Researcher: The target is a TusE/DsrC/DsvC family sulfur relay protein from Alphaproteobacteria: MTAVALKREEPTLLDDDGLITDFSFWTEELARELAREEGIGDLGETHWAVIRALRNEYERMAAISSMRNVCHQAGIDRRAINDLFGYCLVAWRVAGLPNPGEEAKSYLSGM

The starting nanobody, numbered sequentially, is: DVQLVESGGGLVQPGGSLRLSCAASESIFSSKIMAWYRQGPGEQRELVAVIFRTGATNYADSVKGRFTISRDNAKNMVYLLMSNLRPEDTAVYYCNRATSRPWGQGTQVTVSS

Structure prediction before any mutation:
Amino acid sequence: MTAVALKREEPTLLDDDGLITDFSFWTEELARELAREEGIGDLGETHWAVIRALRNEYERMAAISSMRNVCHQAGIDRRAINDLFGYCLVAWRVAGLPNPGEEAKSYLSGM
Amino acid sequence: DVQLVESGGGLVQPGGSLRLSCAASESIFSSKIMAWYRQGPGEQRELVAVIFRTGATNYADSVKGRFTISRDNAKNMVYLLMSNLRPEDTAVYYCNRATSRPWGQGTQVTVSS
């Protein structure tokens, strides 16, 4: 009798953690908006190079959970991430990569 | 508080057109990003189109070339022009900002052969 429907996914552009819900809906305008929210300011050429590298790596990977070290896997210098974004999770968000789960987010915050 | 009113839905034949309207409160519309979503029978709500305050847009692949999102910043209005409608476009259509809460009641679009 109690076939009350389970709570359905209600995807918005960004989830409650501020991460994009659909990888293909990312645009450069969204990246700029998220960068402003993160306190990065204007995105320069080196920011865009990192963003493109992360998006390319995502498109090549089979499982998002395996990308908890994505900045390292993409060959991005840890110092560059720190200077440009602060942490890999920030670069992840600005690059429009979907929510990888709490464990992966913890690893991305450490980079 | 936050008010969203969708309108313009209805029953239309395949290949037809409809224009949906969204009246948003000043506080919602001051958001830089507005979007249309839809939820078909028994389906998850899906993102259909987004529009930035600058006028930049993006669309779901399923509606590209058929739907056009637009906004009138002076009137706090967002629109969705739907053309060449198909039965699979049948859904309740909702507008909102990039993140949600609360949702409006939506407006029903039914495309019936």

Modeller: All structures and binding effects here are inferred by computation, not measured.

Researcher: What does F52L+S100P, in the binder's CDR2 and CDR3, do?

Modeller: The modelled interface improves, and this variant becomes the reference. L52 keeps phenylalanine's contacts with the target's helical E29 and L30. Where serine only grazed target T12, P100 rests against T12, D15 and D16, and may stiffen CDR3. Elsewhere, binder I33 leaves target L13, and binder W103 loses its hydrogen bond to target E10. Neither mutation can be credited alone.

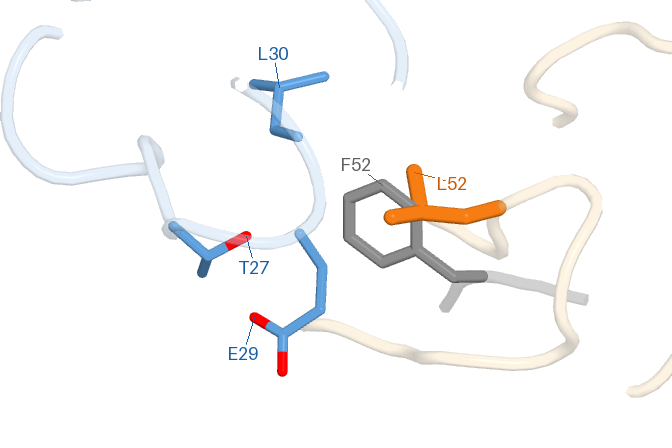
F52L beside target T27, E29 and L30, with the old side chain gray, the new one orange and target residues blue. Each close-up shows one of several predicted models, with close polar atoms joined by dashes; some don't hold up in repeat predictions, and the text doesn't count them.

Researcher: And A98M+R101K, both in CDR3?

Modeller: Predicted affinity falls sharply, and no reliable binding pose emerges. In the reference, A98 lies against target L13 and L14, making backbone-to-backbone hydrogen bonds, while R101 forms a salt bridge with target D16. Methionine may be too long for such a close approach.

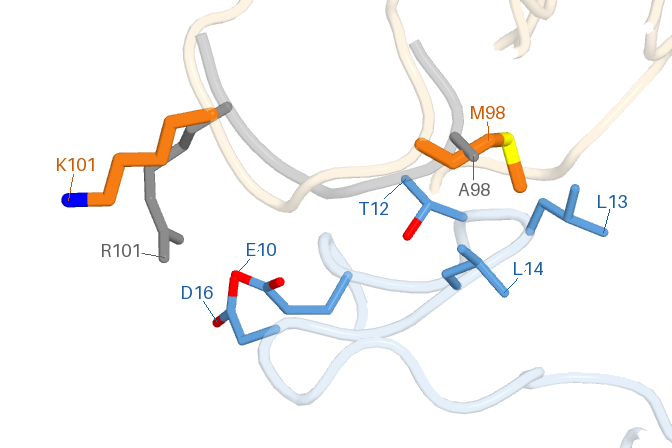
A98M+R101K laid onto the reference pose, near target L13, L14 and D16.

Researcher: How about V50S+P100L?

Modeller: This is expected to be a much weaker binder, with no convincing placement. V50 in CDR2 covers target L13 and F25, a hydrophobic patch that serine should suit poorly. Replacing proline also removes the ring lying against target T12, D15 and D16, so either mutation could be responsible.

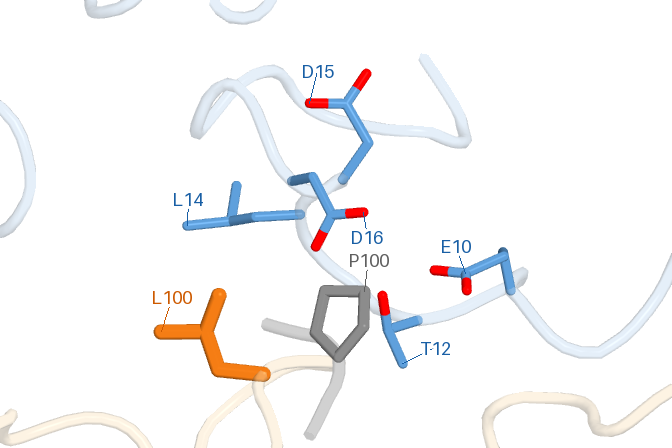
P100L laid onto the reference pose, near target T12, D15 and D16.

Researcher: What happens with S31D+N58Y?

Modeller: The modelled interface deteriorates badly, leaving the pose uncertain. S31 in CDR1 only brushes target R36, but N58 in CDR2 sits against target F25 and hydrogen-bonds to its backbone. A bulky tyrosine probably cannot reproduce that arrangement, though its effect isn't isolated.

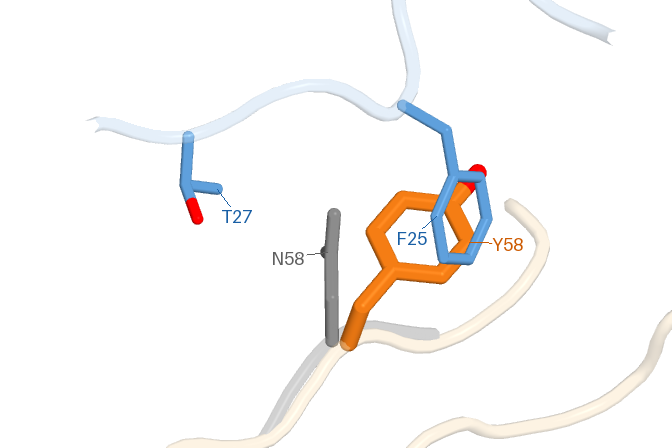
N58Y laid onto the reference pose, near target F25 and T27.

Researcher: Does I33V+A56S change anything?

Modeller: Predicted affinity drops steeply, without a dependable pose. The binder's I33, in CDR1, and A56, in CDR2, lean on target E33 and E29 respectively. Shortening one and making the other polar might loosen the fit against that helix.

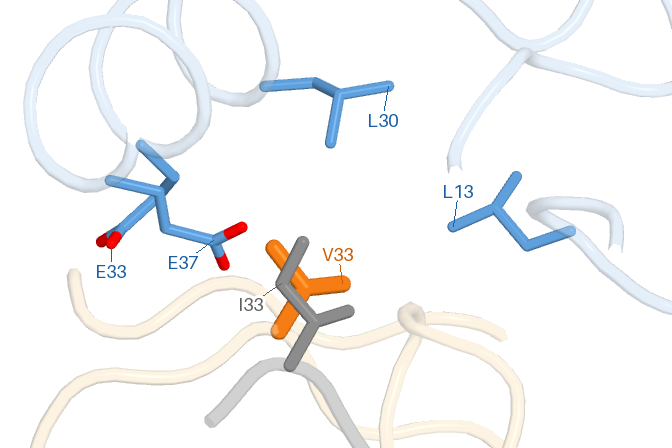
I33V near target L13, L30 and E33.

Researcher: What about Y59R+R101K?

Modeller: It is expected to be a weaker binder. CDR2 position 59 hardly reaches target F25 with either side chain. K101 loses arginine's salt bridge to target D16 and finds no lasting partner, but that need not be the cause. Added positive charge evidently doesn't guarantee a contact with this acidic surface.

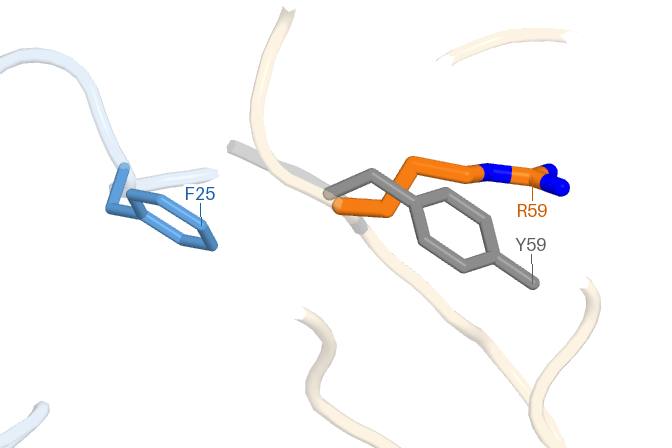
Y59R near target F25.

Researcher: And I33F+P100Y?

Modeller: The modelled interface deteriorates severely, and the nanobody cannot be placed with confidence. Aromatic rings replace the isoleucine against target E33 and the proline against target T12, D15 and D16. Crowding at either site is plausible.

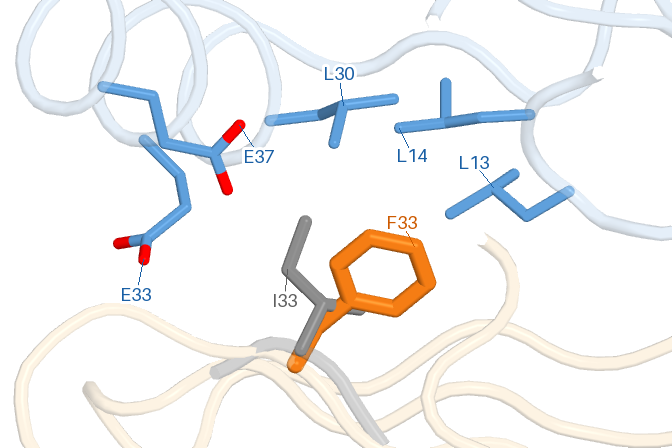
I33F laid onto the reference pose, near target L14, L30 and E33.

Researcher: What does I33L do alone?

Modeller: Predicted affinity falls a long way, again with no trustworthy pose. Leucine matches isoleucine in size and hydrophobicity but branches farther from the backbone. That suggests shape matters here, either against target E33 or in supporting the binder's own loops.

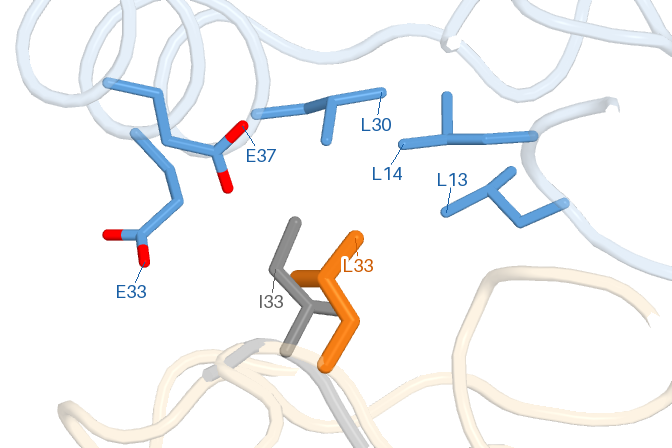
I33L near target L13, L30 and E33.

Researcher: And A98L?

Modeller: A far weaker binder is expected, and no clear pose forms. Alanine lets CDR3 come close enough to hydrogen-bond with the backbone of target L13 and L14. Leucine, like methionine earlier, probably holds the chains apart.

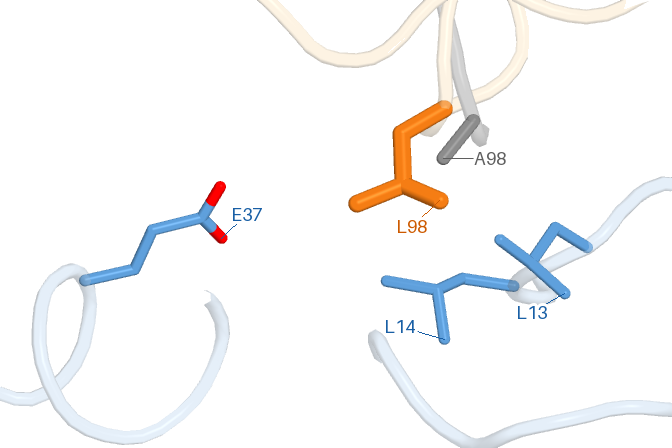
A98L near target L13 and L14.

Researcher: How does R101G fare?

Modeller: Predicted affinity rises, making this the new reference. The salt bridge to target D16 disappears and glycine makes no persistent contact, so the contacts don't explain the gain. Glycine may let CDR3 bend more comfortably after P100. Losing that bridge therefore seems insufficient to explain the lysine variants.

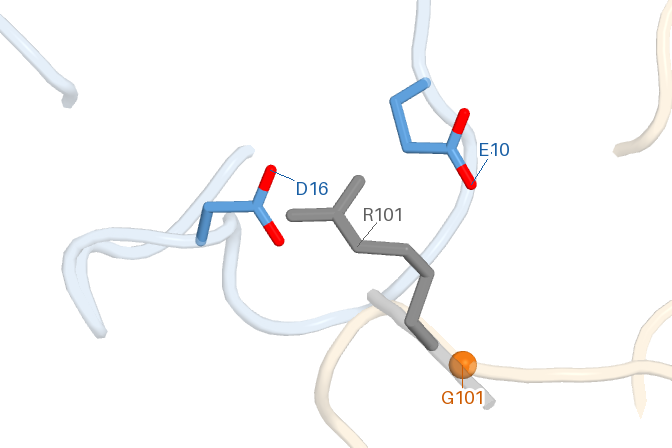
R101G near target E10 and D16.

Researcher: What about N58L+T99S?

Modeller: The modelled interface deteriorates. L58 still touches target F25 but cannot hydrogen-bond to its backbone, and loses target T27. In CDR3, threonine nestled against target L14, whereas serine only skims it. Binder V50 also leaves F25, although P100 picks up target T12. The lost hydrogen bond and methyl group may both matter.

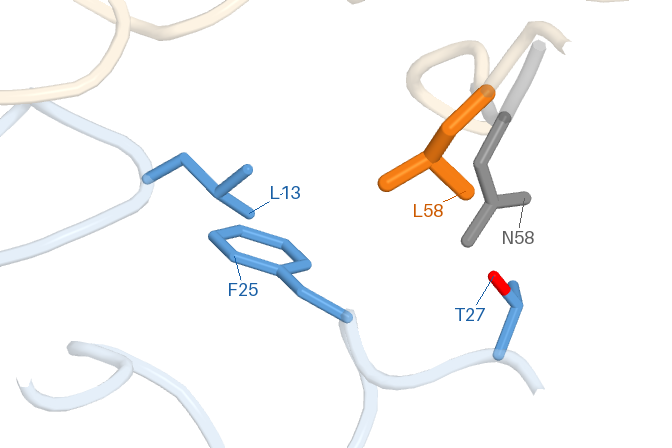
N58L near target L13, F25 and T27.

Researcher: And T54S, in CDR2?

Modeller: Predicted affinity is essentially unchanged, so the reference stays. Threonine grazes target E33 and serine grazes target E29, suggesting that the methyl group contributes little.

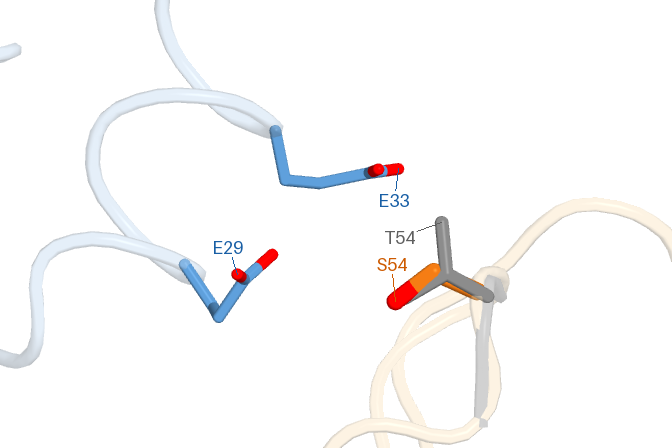
T54S near target E29 and E33.

Researcher: What does R53T+T54S give?

Modeller: It is expected to be a stronger binder, and both mutations carry forward. R53 formed a salt bridge with target E33 but also lay against the positively charged target R36. T53 avoids that likely repulsion and sits against E33, hydrogen-bonding through both side chain and backbone. Binder A98 loses its packing with target L14. Since T54S alone made little difference, R53T probably supplies the gain.

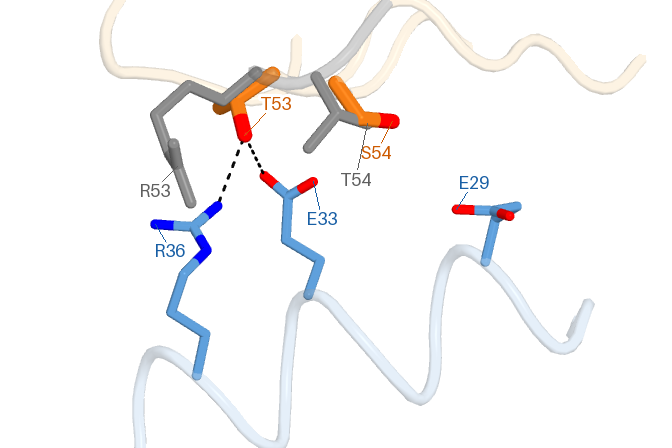
R53T+T54S near target E29, E33 and R36.

Researcher: How about I33Y+P100G?

Modeller: Predicted affinity falls heavily. Where isoleucine touched target E33, tyrosine also reaches target L14 and L30 and hydrogen-bonds to target E37. Binder W103 regains its bond to target E10. However, T53 loses its hydrogen bonds to E33, binder R45 leaves target P11, and G100 gives up proline's contacts with target D15 and D16. The new contacts seem to come at the expense of the surrounding fit.

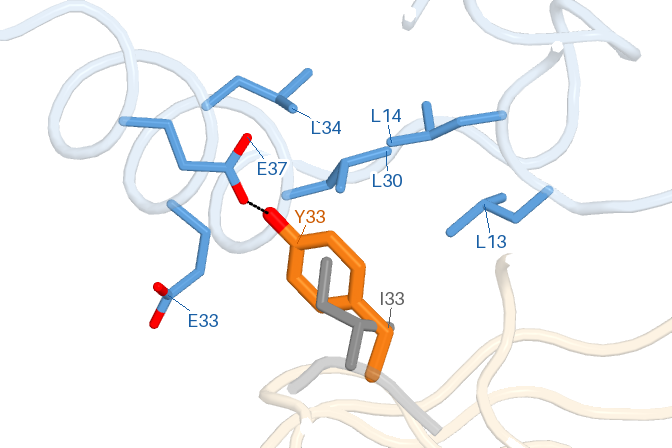
I33Y near target L14, L30, E33 and E37.

Researcher: And Y59H+P100D?

Modeller: A weaker binder is expected. Histidine, like tyrosine, scarcely meets target F25. Aspartate replaces proline's packing against target D15 and D16 with a negative charge near D16. Repulsion is a likely contributor, though the mutations aren't separated.

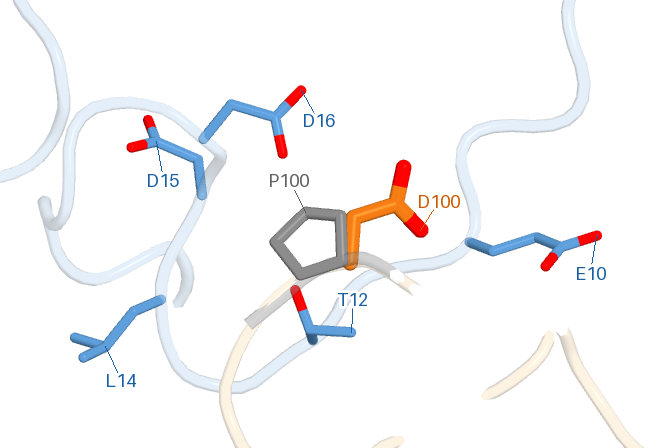
P100D near target T12, D15 and D16.

Researcher: What does L52V do?

Modeller: The modelled interface deteriorates greatly. Leucine rested on target E29 and L30, while valine touches E33 instead. Neighbouring T53 loses its backbone hydrogen bond to E33, although A98 regains packing with target L14. Valine seems too short to reach where leucine and phenylalanine both could.

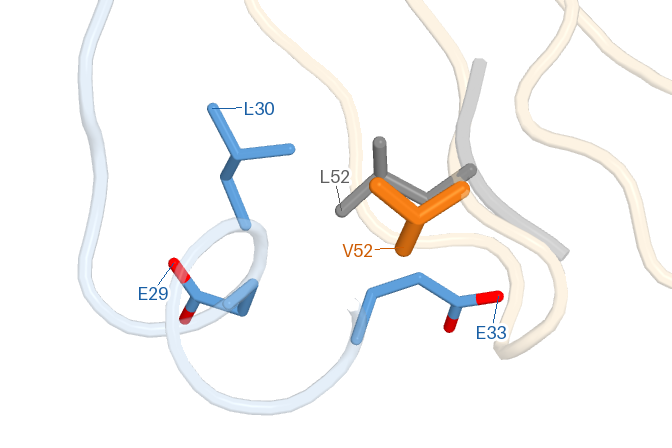
L52V near target E29, L30 and E33.

Researcher: Which design comes out best overall?

Modeller: The one carrying F52L+R53T+T54S+S100P+R101G. It is expected to be a much stronger binder than the start, though its modelled interface is only moderately certain. Its sequence is: DVQLVESGGGLVQPGGSLRLSCAASESIFSSKIMAWYRQGPGEQRELVAVILTSGATNYADSVKGRFTISRDNAKNMVYLLMSNLRPEDTAVYYCNRATPGPWGQGTQVTVSS

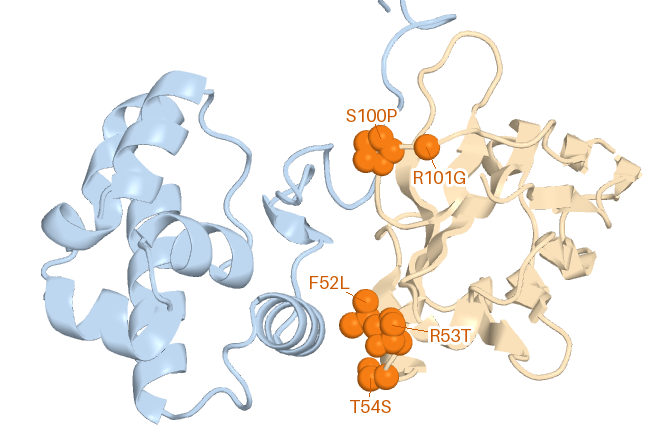
The final complex, with the target pale blue, the binder pale orange and side chains that differ from the start as orange spheres.

Researcher: So what does this target want from a binder?

Modeller: The predictions favor a close fit to its loops and neighbouring helix. Binder L47 and V50 provide hydrophobic cover for target L13 and F25, while N58 hydrogen-bonds to F25's backbone. Framework residues Y37, R45 and W103 support the target's P11 and T12 stretch.

Along the helix, they favor isoleucine at binder position 33, leucine's reach at 52, and a small, neutral hydrogen-bonding residue at 53 facing target E33. Position 54 accepts serine or threonine.

In CDR3, they favor a small alanine at 98 for backbone pairing with target L13 and L14, threonine at 99 against L14, proline at 100 beside D15 and D16, and glycine at 101. The case for V50, N58, T99 and P100 rests on paired mutations, so it is less secure.

The predictions argue against bulk at binder position 98, reshaping 33, shortening 52 to valine, and probably against negative charge near target D16 or positive charge near target R36.